# Fitting a minibinder to ferrous iron transport protein A

How does a small helical protein grip a surface that is both charged and greasy? That was the problem posed by this site on ferrous iron transport protein A from Nocardioides, where arginines lay beside aromatic rings and small hydrophobic side chains, spread over strands and loops.

The target sequence: MDEGTVETVSIAQLEPGDVVTLPGVPGRCRIQVARSAVPGVVWLYVADAVTGVRRRGHVALPLHQDVTRHGAAPAPRGRAPEDT

The starting binder, 93 residues long: SKKELTRLVKKELEKAKAKKAKEIRKLFKQMKASGKDESKKVEIYLKLKKIYEAAIDEVIKKLKKAGVKASDDEIYDTGDEIFFEDFKKEMSQ

Co-folded model of the target and the binder:
């Protein structure tokens, strides 16, 4: 069974609900809000993808930073498109 | 209520920030002067974040001692929102 697929995306491509691995943050995060406070830096507000617990504060990353997004790949069969 | 919590946090955060007002002003001035140097902007941003985080920790301690019925995380996130608004205001000027 596939554990899901991963893809590399830039911070600019993230949408609420996306599950990602962020540098400096252990575990998988679910994006809740993304906003900008300075040119080229995005403030990400996230929750733990497993527990749903909201991480306090924000994670700041460069807009063009590549990160891993989980579970967004097409599966031929027998694989759920979105895992939680 | 969230409106009352925001008012309390804003009041206490202004007091905590005042202790570092000169350093905060200097850092915003340096960020404006950095031009197109993105790594310098990130460096300065991290210093500002550190100062604000310390101030927010102070606010958490004060409000918890005062018996305010909000979690540490709720207070922290309220302070983080104020930081975002301060940053937007300063950088728009």
């Amino acid at each position: 069974m596939d554990e899901g697929t991963v893809e590399t995306v830039s911070i600019a491509q993230l949408e609420p609900g996306d599950v990602v691995t962020l540098p400096g943050v252990p575990g998988r995060c679910r994006i809740q809000v993304a906003r900008s406070a300075v040119p080229g830096v995005v403030w990400l507000y996230v929750a733990d993808a497993v527990t749903g617990v909201r991480r306090r504060g924000h994670v700041a990353l460069p807009l063009h930073q590549d990160v891993t997004r989980h579970g967004a790949a097409p599966a031929p069969r027998g694989r759920a498109p979105e895992d939680t | 209520s969230k409106k009352e919590l925001t008012r309390l946090v804003k009041k206490e955060l202004e007091k905590a920030k005042a202790k570092k007002a000169k350093e905060i002003r200097k850092l915003f001035k340096q960020m404006k002067a950095s031009g197109k140097d993105e790594s310098k902007k990130v460096e300065i941003y991290l210093k500002l974040k550190k100062i604000y985080e310390a101030a927010i920790d102070e606010v958490i301690k004060k409000l918890k001692k005062a018996g305010v019925k909000a979690s540490d995380d709720e207070i922290y996130d309220t302070g983080d929102e104020i930081f975002f608004e301060d940053f937007k205001k300063e950088m728009s000027q």

At each step, replacements were made in the parent sequence, meaning the best design up to that point. All the structures and effects came from computation, and none was measured in an experiment.

## Tyr45→Arg and Phe84→Trp

Carrying Tyr45→Arg and Phe84→Trp, the binder was predicted to bind far worse than the parent sequence. Binder Tyr45, on helix 2, had rested against target Trp43 and Ala60 and hydrogen-bonded to His58. Binder Phe84, on helix 3, had covered target Arg35, Ser36, Ala37 and Trp43. The variant could not be placed reliably. Disturbing two rings around one tryptophan may have been costly, but neither replacement could be blamed alone.

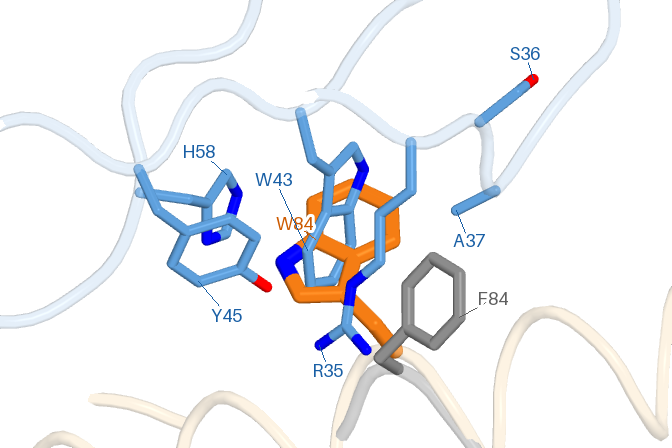
Phe84→Trp, laid onto the earlier design's pose near target Arg35 and Trp43, with the old side chain gray, the new one orange and target residues blue. These views use one predicted model apiece and draw its polar contacts as dashes; the description keeps to bonds found in a majority of the models.

## Asp77→Gln

The Asp77→Gln variant was predicted to bind the target about as well, and the parent sequence stayed. On helix 3, the aspartate had formed a salt bridge with target Arg54, leaned on Arg56 and hydrogen-bonded to the Gly57 backbone. Glutamine held no lasting contact, so those attractive-looking interactions apparently added little, perhaps because water competed for them.

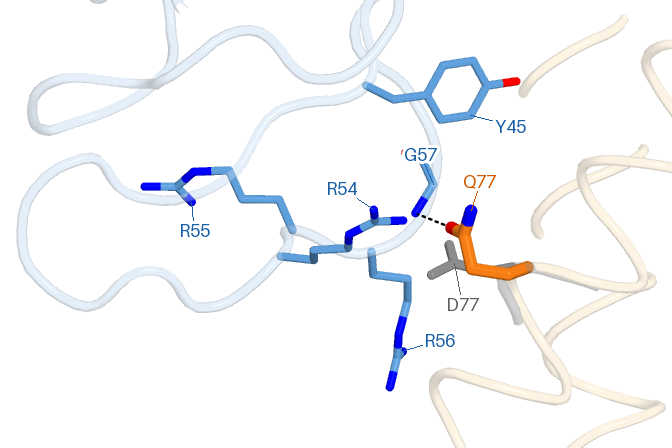
Asp77→Gln beside target Arg54, Arg56 and Gly57.

## Lys49→Ile and Phe87→Lys

Versus the parent sequence, Lys49→Ile with Phe87→Lys gave weaker predicted binding. Binder Lys49, on helix 2, had lain against target His58, and binder Phe87, on helix 3, against target Ala37 and Val38. A charge may have suited that nonpolar loop poorly, but with two replacements and no trustworthy pose, the cause remained open.

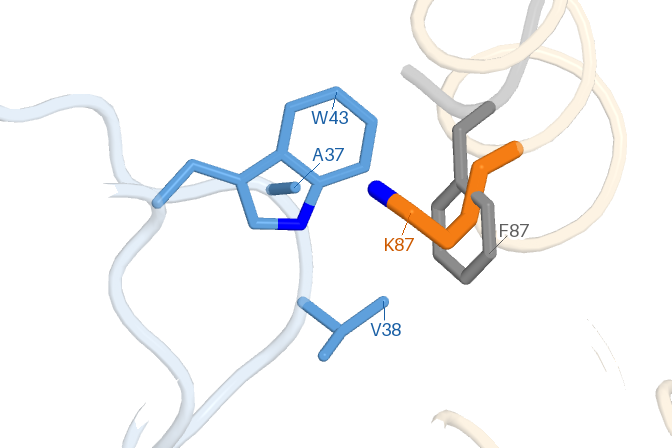
Phe87→Lys near target Ala37, Val38 and Trp43.

## Tyr76→Lys

Carrying Tyr76→Lys, the binder was expected to bind worse than the parent sequence. The helix 3 tyrosine had lain across target Arg56 and Gly57, where a flat ring could cover both an arginine and exposed backbone. Lysine offered no such face, a possible explanation that the uncertain pose left unconfirmed.

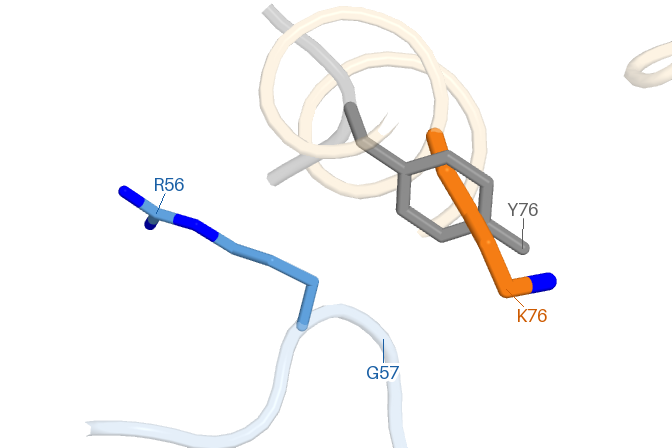
Tyr76→Lys next to target Arg56 and Gly57.

## Glu38→Ser

The Glu38→Ser variant was predicted to bind the target better and became the parent sequence. This helix 2 position sat at the rim, where glutamate had grazed target His64 and serine merely brushed Gly40. Elsewhere, binder Val42 reached target Pro62 and binder Lys88 reached target Ala37, while binder Asp73 lost its packing against target Arg56 and binder Asp77 its backbone hydrogen bond. The smaller side chain perhaps let the helices settle differently.

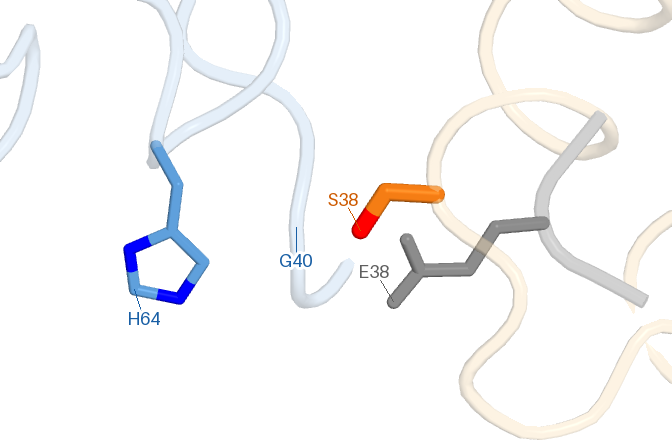
Glu38→Ser with target Gly40 and His64.

## Glu81→Phe

Versus the parent sequence, Glu81→Phe was computed to bind worse. The helix 3 glutamate had formed a salt bridge with target Arg35. Phenylalanine still touched that arginine but could not balance its charge, which suggested that the ion pair was worth more here than packing.

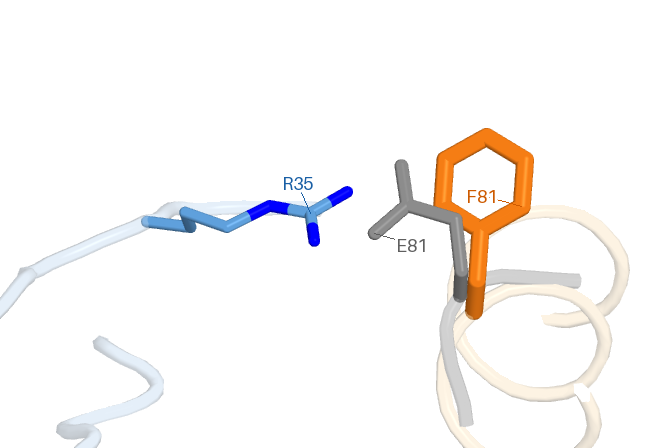
Glu81→Phe beside target Arg35.

## Tyr76→Phe and Phe83→Met

Carrying Tyr76→Phe and Phe83→Met, the binder was predicted to bind better than the parent sequence, and both were kept. Each helix 3 residue retained its partners: target Arg56 and Gly57 for position 76, and target Trp43 and His58 for position 83.

The differences appeared around them. Binder Tyr45 traded packing against target His58 for contact with Val41 and a hydrogen bond to Trp43. Binder Asp80 settled against the target's own Tyr45, and binder Phe87 left target Ala37. A flexible methionine may have eased this adjustment, although the step did not separate the two replacements.

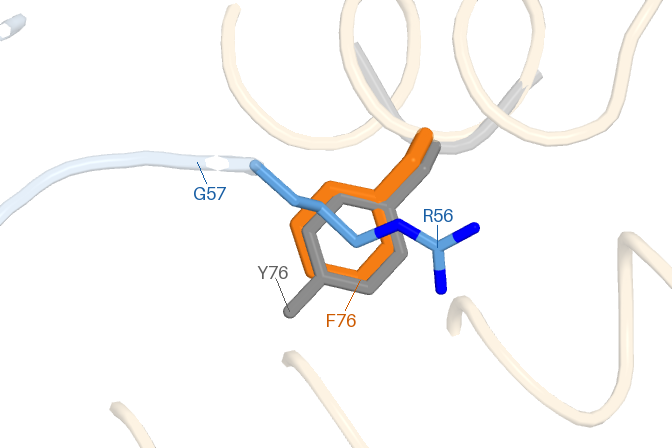
Tyr76→Phe alongside target Arg56 and Gly57.

## Phe84→Tyr

The Phe84→Tyr variant was expected to bind the target about as well and was not retained. The ring kept its place against target Arg35, Ser36, Ala37 and Trp43, and the hydroxyl added a hydrogen bond to the Ser36 backbone. That bond may only have repaid the cost of taking the hydroxyl out of water.

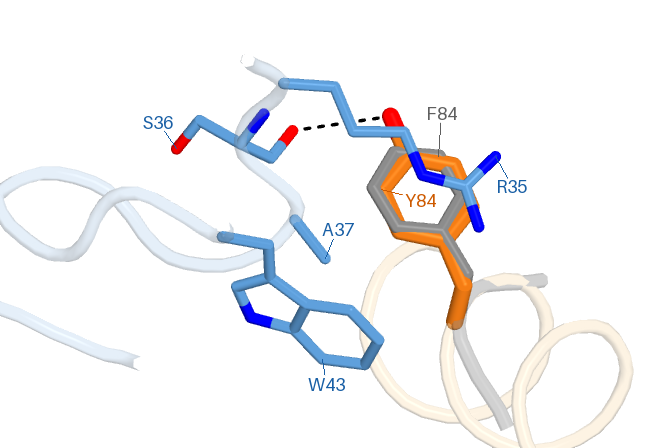
Phe84→Tyr among target Arg35, Ser36, Ala37 and Trp43.

## Met31→Leu and Asp80→Glu

Versus the parent sequence, the binder with Met31→Leu and Asp80→Glu was modelled as binding equally well, and neither was adopted. On helix 1, leucine met target Val38 as methionine had. On helix 3, glutamate preserved the hydrogen bonds to target Tyr45 and His58, while its packing moved from that tyrosine to Gly57. Both replacements conserved the chemistry, which probably explained the similar result.

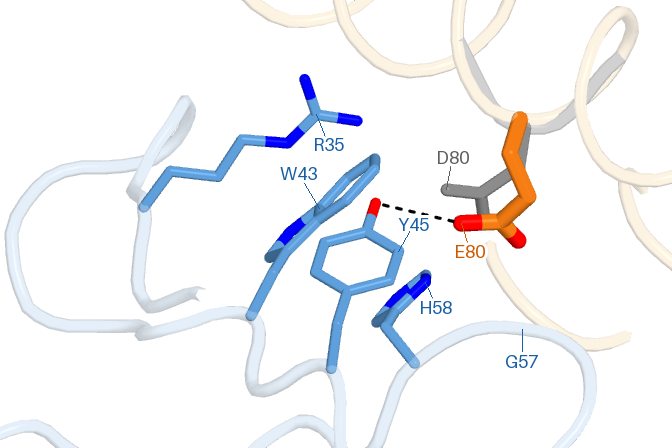
Asp80→Glu near target Tyr45, Gly57 and His58.

## Tyr45→Ile and Phe84→Gln

Carrying Tyr45→Ile and Phe84→Gln, the binder was computed to bind worse than the parent sequence. Isoleucine touched target Val38 and Val41 but gave up Trp43, Ala60 and both of the tyrosine's hydrogen bonds. Glutamine kept only target Arg35 and Trp43, and binder Glu81 lost its salt bridge. New contacts from binder Ser38, Val42 and Lys49 apparently could not make up for the two missing rings.

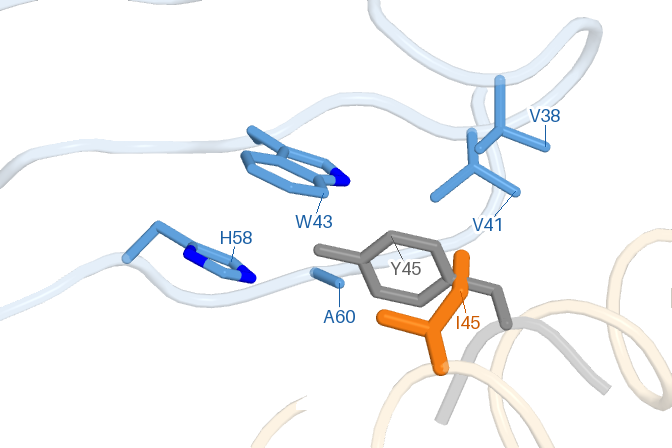
Tyr45→Ile with target Val38, Val41, Trp43, His58 and Ala60.

## Val42→Glu and Asp80→Phe

The variant with Val42→Glu and Asp80→Phe was predicted to bind the target far worse. Binder Val42, on helix 2, had nestled against target Val41 and Pro62, while binder Asp80 had hydrogen-bonded to target Tyr45 and His58. No dependable pose emerged. A charge in the greasy patch, or a bulky ring in place of a hydrogen-bond acceptor, could each have done the harm.

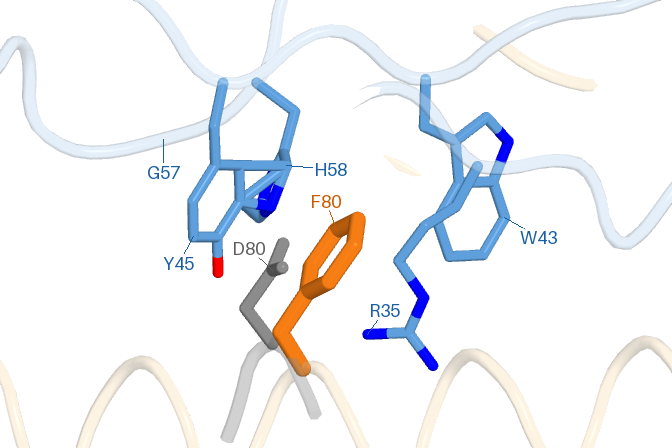
Asp80→Phe near target Arg35, Tyr45 and His58.

## Lys49→Asn and Phe84→Met

Versus the parent sequence, Lys49→Asn with Phe84→Met gave far weaker computed binding. The shorter asparagine hardly reached target His58, and methionine lost target Ser36 while keeping the ring's other partners. Binder Tyr45 regained packing against target His58 but lost Val41 and its hydrogen bond to Trp43. The disruption seemed to spread to neighbours, though each replacement's share was unknown.

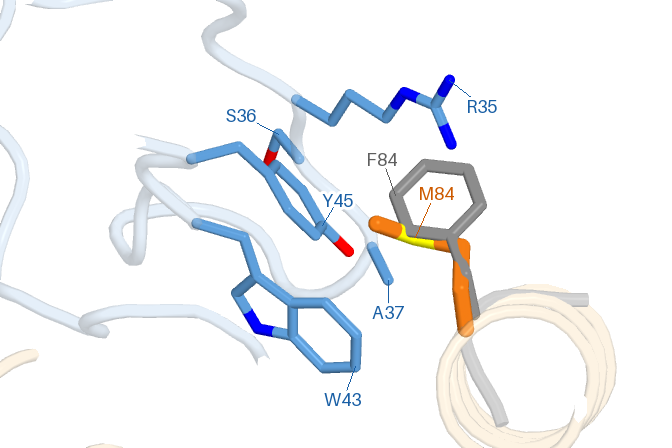
Phe84→Met among target Arg35, Ser36, Ala37 and Trp43.

## Glu53→Leu and Phe84→Ile

Carrying Glu53→Leu and Phe84→Ile, the binder was expected to bind far worse than the parent sequence. The helix 2 glutamate had only skimmed target His58, and leucine found no stable partner. Isoleucine touched target Arg35, Trp43 and Tyr45 but left Ser36 and Ala37, and binder Lys88 came close to the like charge of target Arg35. Losing the ring was the likelier cause, though removing an acid might also have mattered.

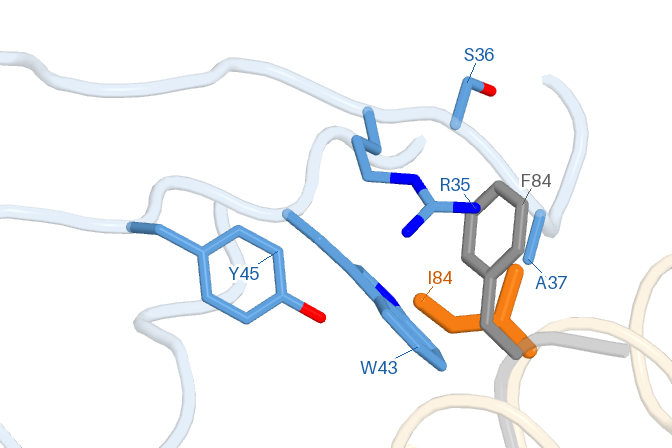
Phe84→Ile near target Arg35, Ala37, Trp43 and Tyr45.

## Met83→Ser and Phe87→Val

The variant with Met83→Ser and Phe87→Val was predicted to bind the target better and became the parent sequence. Serine scarcely reached target Trp43, whereas methionine had pressed against both Trp43 and His58. Valine sat on target Ala37, in place of the phenylalanine's contacts with Val38 and Trp43. With less packing at both positions, the contacts did not explain the gain.

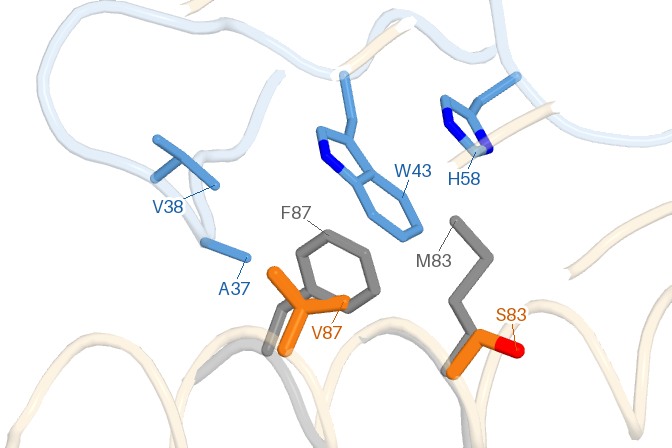
Phe87→Val and Met83→Ser with target Ala37, Val38, Trp43 and His58.

## Asp73→Asn and Val87→Glu

Versus the parent sequence, Asp73→Asn with Val87→Glu was modelled as binding worse. At position 73 on helix 3, a salt bridge to target Arg56 became a hydrogen bond, while the new glutamate lay against nonpolar target Ala37 and Val38. Contacts along helix 2 also shifted, with binder Lys41 leaving target Val38 for the Pro39 backbone. Either the lost ion pair or the poorly matched charge could have been responsible.

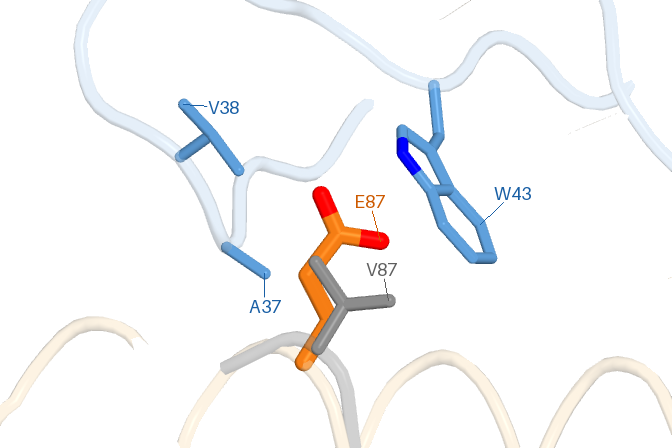
Val87→Glu beside target Ala37, Val38 and Trp43.

## Phe76→Arg

Carrying Phe76→Arg, the binder was predicted to bind much like the parent sequence, so phenylalanine stayed. Arginine lost target Gly57 but lay against Arg56 despite their like charges, and helix 2 exchanged a contact with target Val41 for others with Leu61 and His58. Lysine had fared worse here in an earlier background, so positive charge alone seemed a poor explanation for that loss. Arginine's flat guanidinium group may have stood in for a ring.

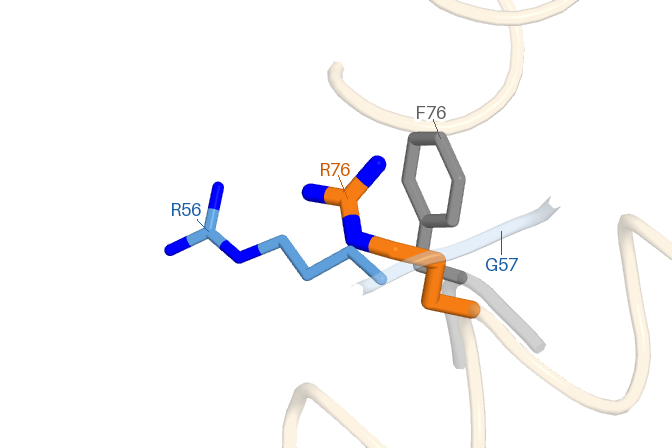
Phe76→Arg next to target Arg56 and Gly57.

## Ser83→Met

The Ser83→Met variant was computed to bind the target better and was carried forward. Methionine restored packing against target Trp43. Binder Lys41, Val42 and Lys49 gained contacts with target Val41, Leu61 and the His58 backbone, respectively, while binder Met31 left target Val38. This reversal implied that the earlier paired gain had come from Phe87→Val, in spite of the serine.

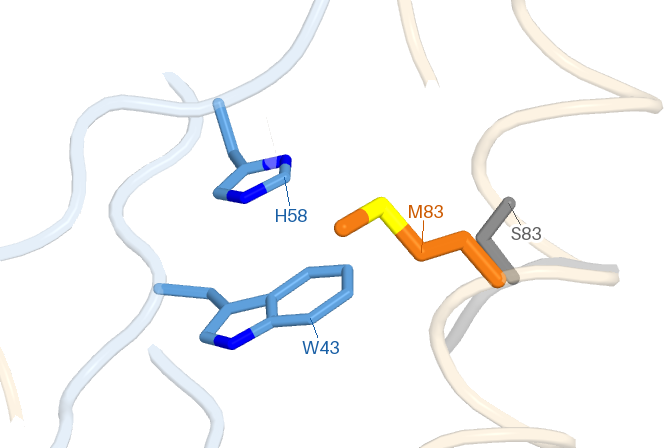
Ser83→Met beside target Trp43 and His58.

## Glu38→Ser, Tyr76→Phe, Phe83→Met and Phe87→Val together

That last step gave the best design overall. It differed from the start by these four replacements and was predicted to bind far better, with a confidently modelled interface.

The final sequence: SKKELTRLVKKELEKAKAKKAKEIRKLFKQMKASGKDSSKKVEIYLKLKKIYEAAIDEVIKKLKKAGVKASDDEIFDTGDEIMFEDVKKEMSQ

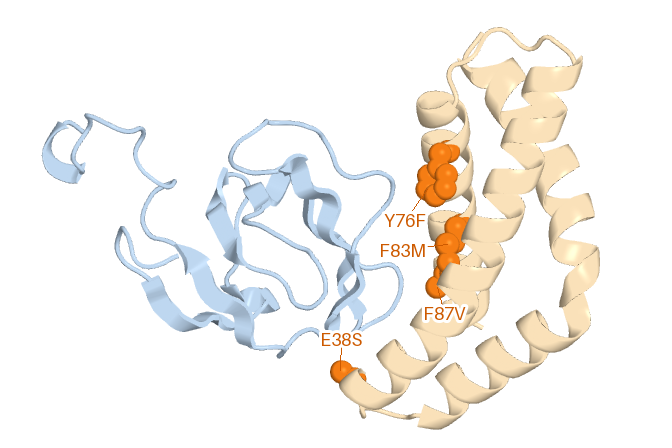
The whole final complex, with the target pale blue, the binder pale orange and side chains that differ from the start as orange spheres.

## What this target wanted from a binder

The predictions favored a hydrophobic core around target Trp43, built from binder Tyr45, Met83 and either phenylalanine or tyrosine at 84. Every other substitution at 45 or 84 fared worse, although always alongside a second replacement. Around that core, they favored a small serine at binder position 38, compact valines at 42 and 87, and a flat side chain at 76.

On the polar side, the preferred designs kept an acid at binder position 80 for target Tyr45 and His58, binder Glu81 for target Arg35, binder Asp73 for target Arg56, and the long binder Lys49 for target His58. Of these, only Glu81 was tested alone, and the nearby salt bridge from binder Asp77 appeared dispensable.

The choices to avoid, as far as mostly paired replacements could show, were charges at binder positions 42 and 87, phenylalanine in place of the acids at 80 and 81, lysine at 76, and nonaromatic side chains at 45 and 84.